# Minibinder variants against an ArnR1-like winged helix-turn-helix domain-containing protein

Target sequence: MGSPSPPDRPDLFVVARFLERLWREGEPMVKTRLQVAANVNYDVFAKYLAWFQSRGLVNLESDADGRDRVAITEKGKRAYRQLVEWINEFVRGERMDGPLWR

Starting binder: LEEEFRRELREIQREFFEILRLVRDGDPSLFATMRRKIDAARAKARAVKARVKRLEKDPKVRKDLVDDLEIAEVMLEILEAELKRMEKAAQ

Predicted starting complex, target first:
């Protein structure tokens, strides 16, 4: 069985949605739950997670049951807010009446 | 001085979106232009970050600006990866 190939091209909107999910959660998420929410295969998920961690955007924490949880850092929250601002600036010439989910 | 750094960050942000538009259009005749713009924006982010790190006052402002510039560097890494893939596909 082949897993779906990871995206060959990292996507800013994928990055923003990863960080938005964690930001909206408000507390550390079980790692497997985050993977399901991101709707990507494990290989793609693991690469994004490692990359976010290496850049200080997320931390891994253990919960009371010994499971890994993913928590957004203050730097990660800043990254999310910066992405939203940049995306809004990009679509400024069209209309600004869309959802604020970016 | 803080406002000057924030203005430079906004310039990098604007440059990022100009590059993003070019990358999404994907015109091979502009790949060299995209590469020059990405390299220049990354160099600018590094240079501004080096100047910010030399601030002696207000450690929180220093940390926030460094974080924001490192976030800009992350965004530019994404664009470079996309450009590299487009260049390979066009060969």

All structures and effects described here are model predictions, plausible but not checked by experiment.

## 1. Ile78 to Leu

Changing binder Ile78 to Leu raised predicted affinity sharply, and this variant became the current lead. On helix 3, isoleucine had rested against target Pro10, Val15 and Trp51. Leucine kept these neighbours and also reached Trp86, suggesting that its different branching suited this hydrophobic patch. The binder also shifted, rearranging helix 1 contacts and pairing its Asp67 with target Arg78.

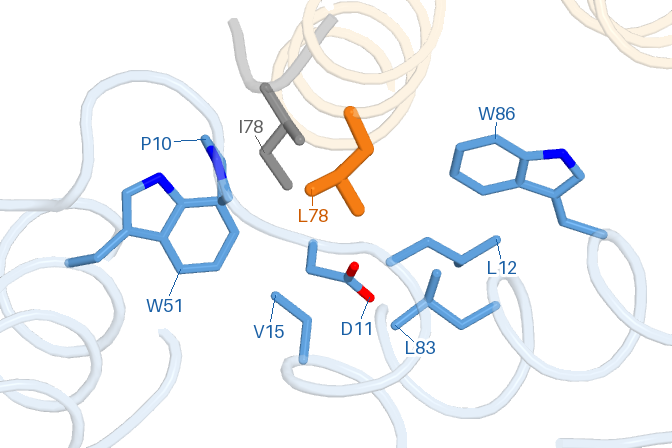
Binder Ile78 to Leu near target Pro10, Val15, Trp51 and Trp86, with the old side chain gray, the new one orange and target residues blue. Throughout, dashed lines are the polar contacts of just the one model drawn; a bond that most other predictions lack is treated as absent in the text.

## 2. Asp67 to Gln

The predicted effect of binder Asp67 to Gln was strongly negative. The helix 3 aspartate had touched target Lys75 and formed a salt bridge with Arg78. Glutamine contacted both and hydrogen-bonded to the arginine, but a neutral amide was probably a poor replacement for a negative charge beside these basic residues.

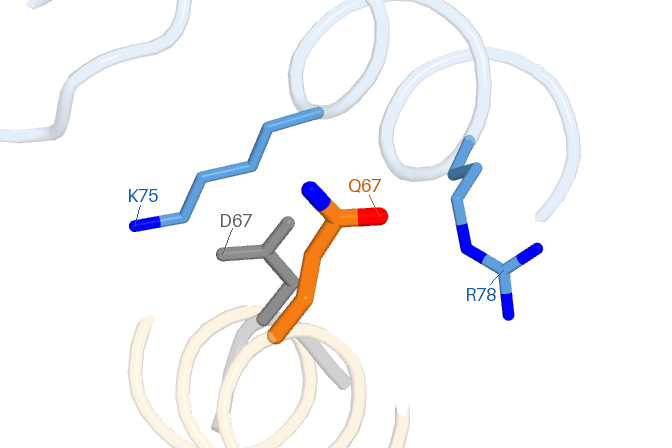
Binder Asp67 to Gln beside target Lys75 and Arg78.

## 3. Arg24 to Lys and Glu77 to Gly

With Arg24 to Lys and Glu77 to Gly, the design was expected to be a much weaker binder. On helix 1, lysine kept arginine's contact with target Phe90 and added Phe13, but lost the bonds to Glu89. On helix 3, glycine gave up glutamate's contacts with target Pro10, Trp51 and Arg55, and may have loosened the helix. The binder moved, and neither substitution could be blamed alone.

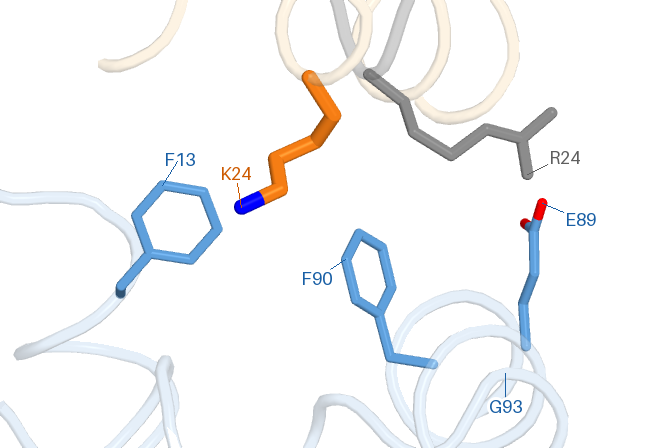
Binder Arg24 to Lys near target Phe13, Glu89 and Phe90.

## 4. Arg21 to Tyr and Leu78 to Phe

Combining Arg21 to Tyr with Leu78 to Phe made the binder far inferior by the score. Tyrosine exchanged a helix 1 salt bridge to target Glu89 for contact with Phe90. Phenylalanine reached target Asp11 and Leu12 but left Trp86 as the binder repositioned. The ring's bulk, the missing charge pair or both could have been responsible.

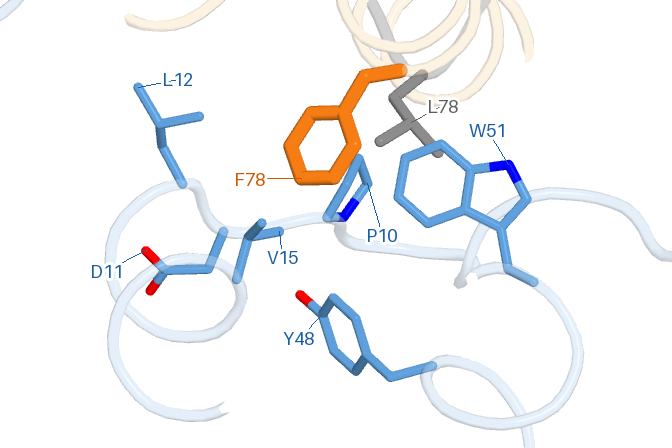
Binder Leu78 to Phe near target Pro10, Leu12, Val15 and Trp51, with the old binder overlaid on the new pose.

## 5. Phe17 to Asp and Leu78 to Gly

Predicted affinity fell steeply with the binder substitutions Phe17 to Asp and Leu78 to Gly. The helix 1 phenylalanine had leaned on target Glu89, whereas aspartate found no lasting partner. Glycine only grazed target Leu12, and the binder shifted. Emptying the hydrophobic patch that leucine had filled was a likely cost, though it was not tested separately.

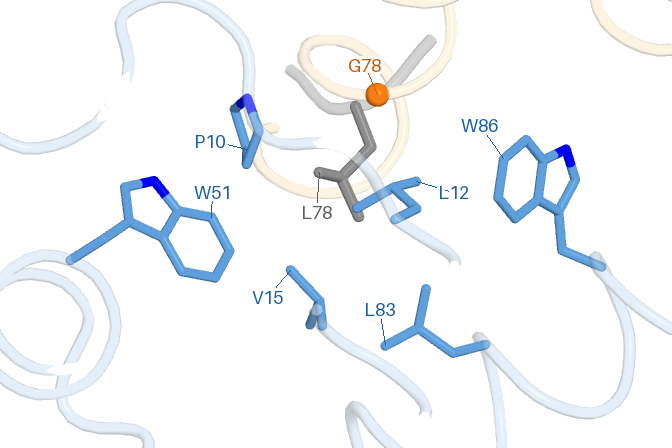
Binder Leu78 to Gly among target Pro10, Leu12, Val15, Trp51 and Trp86.

## 6. Arg24 to Ser

Binder Arg24 to Ser was predicted to be harmful. Arginine had bonded to both the side chain and backbone of target Glu89 while lying against Phe90. Serine, probably too short to do the same, merely brushed target Pro99 and Leu100. Binder Leu78 and Leu79 also lost touch with target Trp86.

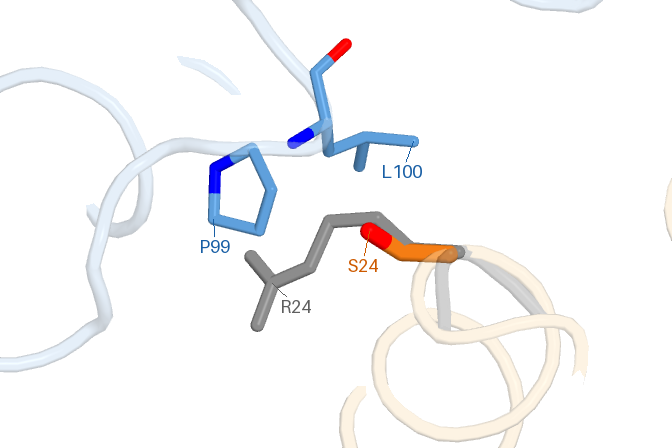
Binder Arg24 to Ser near target Pro99 and Leu100, with the old binder overlaid on the new pose.

## 7. Glu77 to Ile

Binder Glu77 to Ile left predicted affinity about the same and was not kept. Isoleucine still lay against target Trp51, but lost the hydrogen bond to it, the Pro10 contact and the Arg55 salt bridge. Covering the tryptophan may have mattered more than the polar bonds.

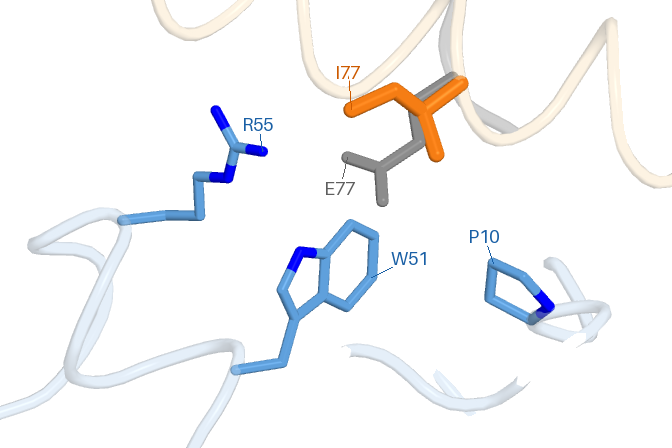
Binder Glu77 to Ile beside target Pro10, Trp51 and Arg55.

## 8. Leu20 to Phe

Changing binder Leu20 to Phe lowered predicted affinity. The helix 1 leucine had nestled against target Trp86, Glu89 and Phe90, while phenylalanine met Leu12 and Phe90. The binder settled differently and its Leu78 parted from target Trp86, so accommodating the ring may have disturbed packing elsewhere.

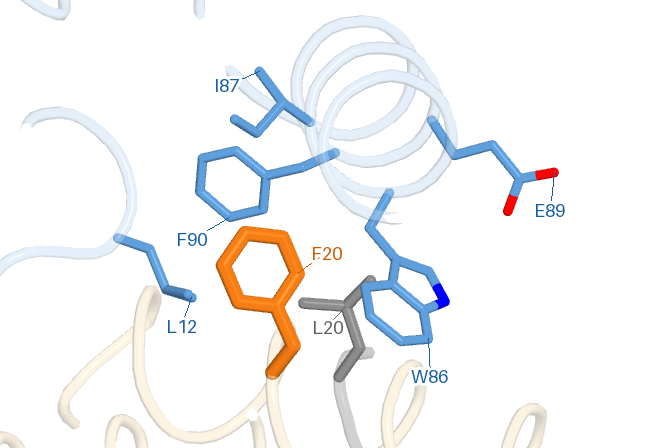
Binder Leu20 to Phe among target Leu12, Trp86, Glu89 and Phe90.

## 9. Lys84 to Gly

Binder Lys84 to Gly was predicted to be helpful, and the variant became the current lead. The helix 3 lysine had lain against target Arg9, whereas glycine made a backbone hydrogen bond to it. Binder Lys88 also no longer sat close to that arginine. Reduced repulsion between positive charges plausibly outweighed glycine's usual cost in a helix.

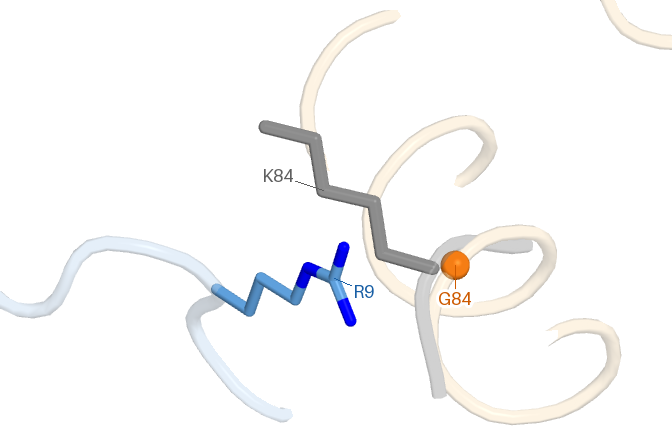
Binder Lys84 to Gly beside target Arg9.

## 10. Phe16 to Glu and Lys88 to Glu

The variant carrying Phe16 to Glu and Lys88 to Glu was expected to be a stronger binder and took over as the current lead. On helix 1, Glu16 touched target Trp86 as phenylalanine had, and binder Phe17 joined it there. On helix 3, Glu88 formed a salt bridge with target Arg9, where lysine had lacked a stable partner. The charge reversal offered the simplest explanation, but neither substitution was tried alone.

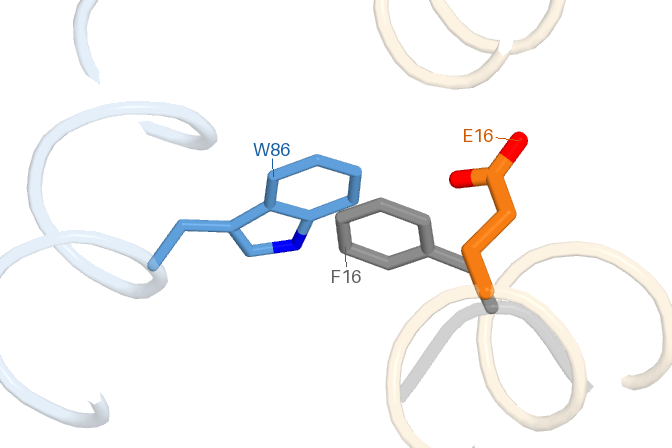
Binder Phe16 to Glu beside target Trp86.

## 11. Phe17 to Arg

Binder Phe17 to Arg was about level by the score, so the current lead stood. Arginine preserved the contact with target Trp86 and turned the one with Glu89 into a salt bridge. Binder Arg24 lost its own bridge to that glutamate, perhaps cancelling the gain.

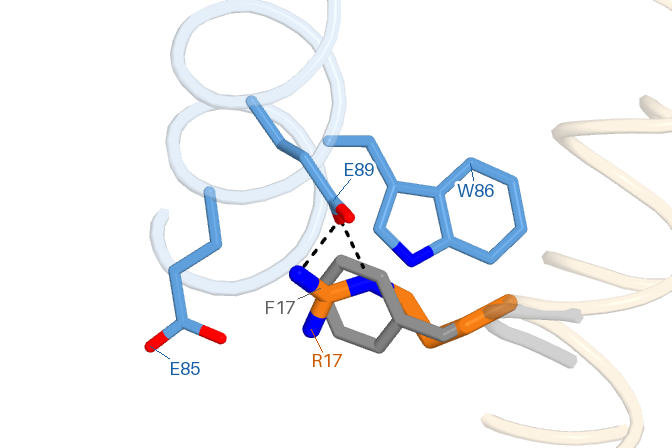
Binder Phe17 to Arg near target Glu85, Trp86 and Glu89.

## 12. Glu70 to Pro and Glu77 to Ile

Together, binder Glu70 to Pro and Glu77 to Ile had a large negative predicted effect. Proline removed a salt bridge to target Lys75 and, lacking a backbone amide hydrogen, may have disrupted helix 3. Isoleucine touched target Pro10 and Trp51 without glutamate's polar bonds. Because it had been tolerated in an earlier lead, proline was the likelier cause.

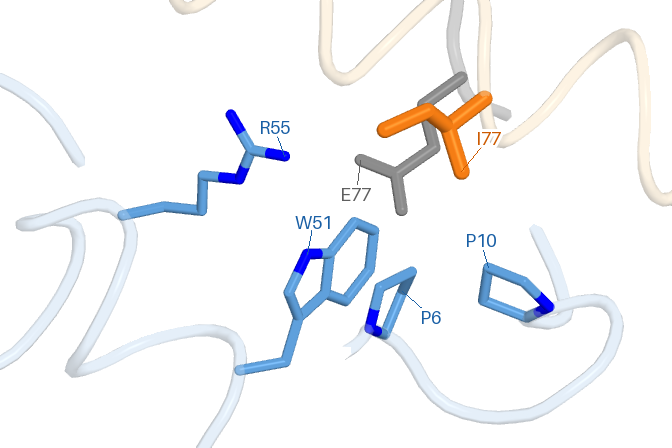
Binder Glu77 to Ile near target Pro6, Pro10, Trp51 and Arg55.

## 13. Asp27 to Lys

Binder Asp27 to Lys was predicted to be harmless but was not carried forward. Neither residue at this loop position engaged the target consistently, which probably explained why reversing the charge mattered so little.

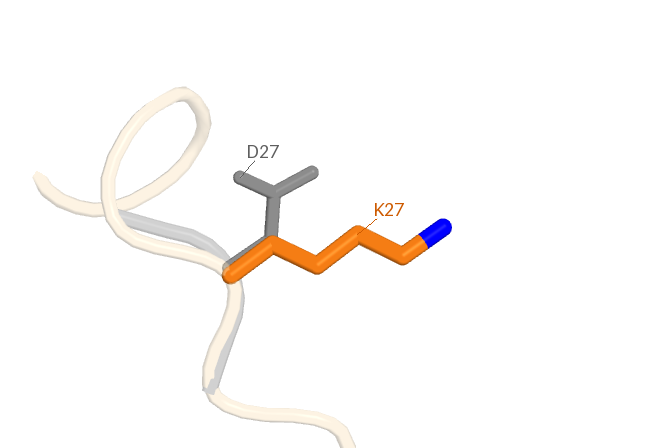
Binder Asp27 to Lys, with no target residue close enough to show.

## 14. Phe17 to Ser

Predicted affinity hardly moved with binder Phe17 to Ser, and phenylalanine stayed. Its ring had contacted target Trp86 and Glu89, while serine only skimmed the tryptophan. Along with the arginine variant, this suggested that the ring was dispensable in the current lead.

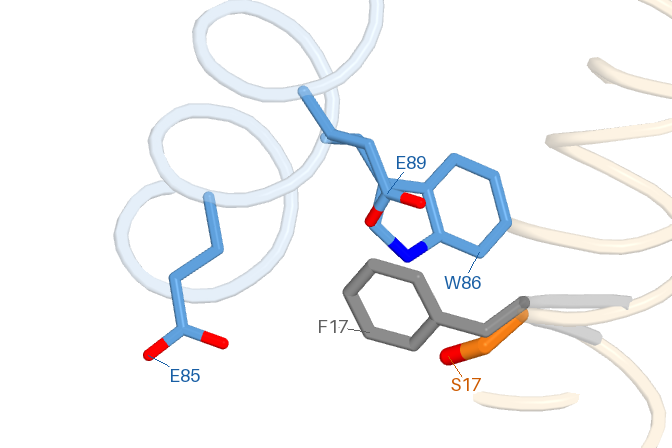
Binder Phe17 to Ser near target Glu85, Trp86 and Glu89.

## 15. Glu88 to Asp

The predicted effect of binder Glu88 to Asp was neutral, leaving the current lead in place. The shorter acid maintained the salt bridge to target Arg9, so charge appeared to matter more than length.

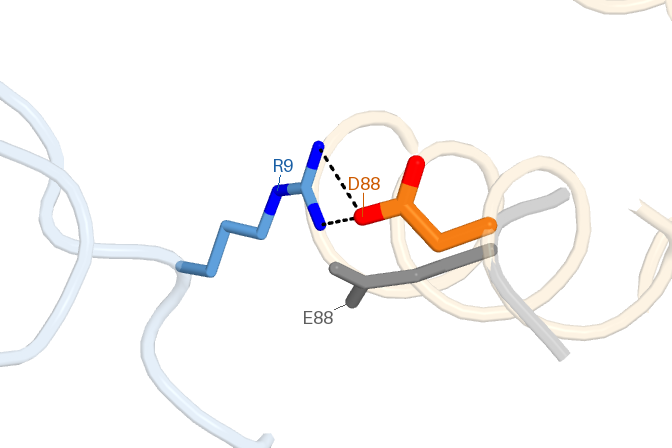
Binder Glu88 to Asp beside target Arg9.

## 16. Leu20 to Tyr

Binder Leu20 to Tyr was comparable by the score and was not adopted. Tyrosine retained target Trp86 and Phe90 and traded Glu89 for Leu12, while binder Arg21 and Arg24 lost their salt bridges to target Glu89. New packing may have offset those losses. Phenylalanine had been tried in a different lead, so the hydroxyl could not be credited for the milder result.

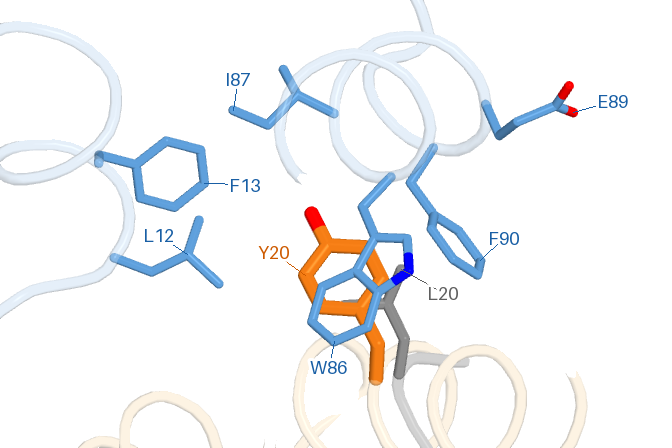
Binder Leu20 to Tyr among target Leu12, Trp86, Glu89 and Phe90.

## The best design and what the predictions favored

Variant 10 was the best overall and was expected to be a much stronger binder than the start, with a confidently modelled interface. It carried Ile78 to Leu, Lys84 to Gly, Phe16 to Glu and Lys88 to Glu.

Final binder: LEEEFRRELREIQREEFEILRLVRDGDPSLFATMRRKIDAARAKARAVKARVKRLEKDPKVRKDLVDDLEIAEVMLELLEAELGRMEEAAQ

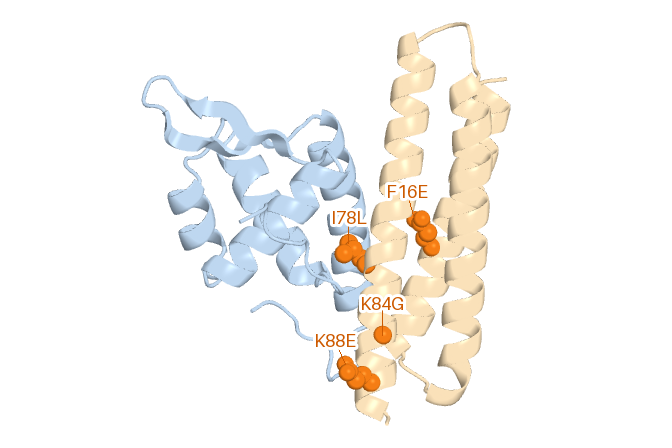
The final complex, with the target pale blue, the binder pale orange and side chains that differ from the start as orange spheres.

The predictions favored a hydrophobic face on binder helix 3, with leucine at position 78 against target Pro10, Leu12 and Trp51. Binder Ile71, Val74, Met75 and Leu79 completed that face but were never varied. Around it, acids suited the target's basic residues: binder Asp67 and Glu70 near target Lys75, and either acid at binder position 88 opposite target Arg9. Binder position 84 did better with glycine than lysine, and position 77 accepted glutamate or isoleucine.

On helix 1, the predictions favored keeping Leu20 and Arg24 against the target surface formed by Trp86, Glu89 and Phe90. Tyrosine was tolerated at binder position 20, and positions 17 and 27 were permissive in the best design.

The binder substitutions to avoid were glutamine at 67, serine at 24 and phenylalanine at 20. Glycine at 77 or 78, phenylalanine at 78 and proline at 70 also looked unfavorable, although each was seen only alongside another substitution.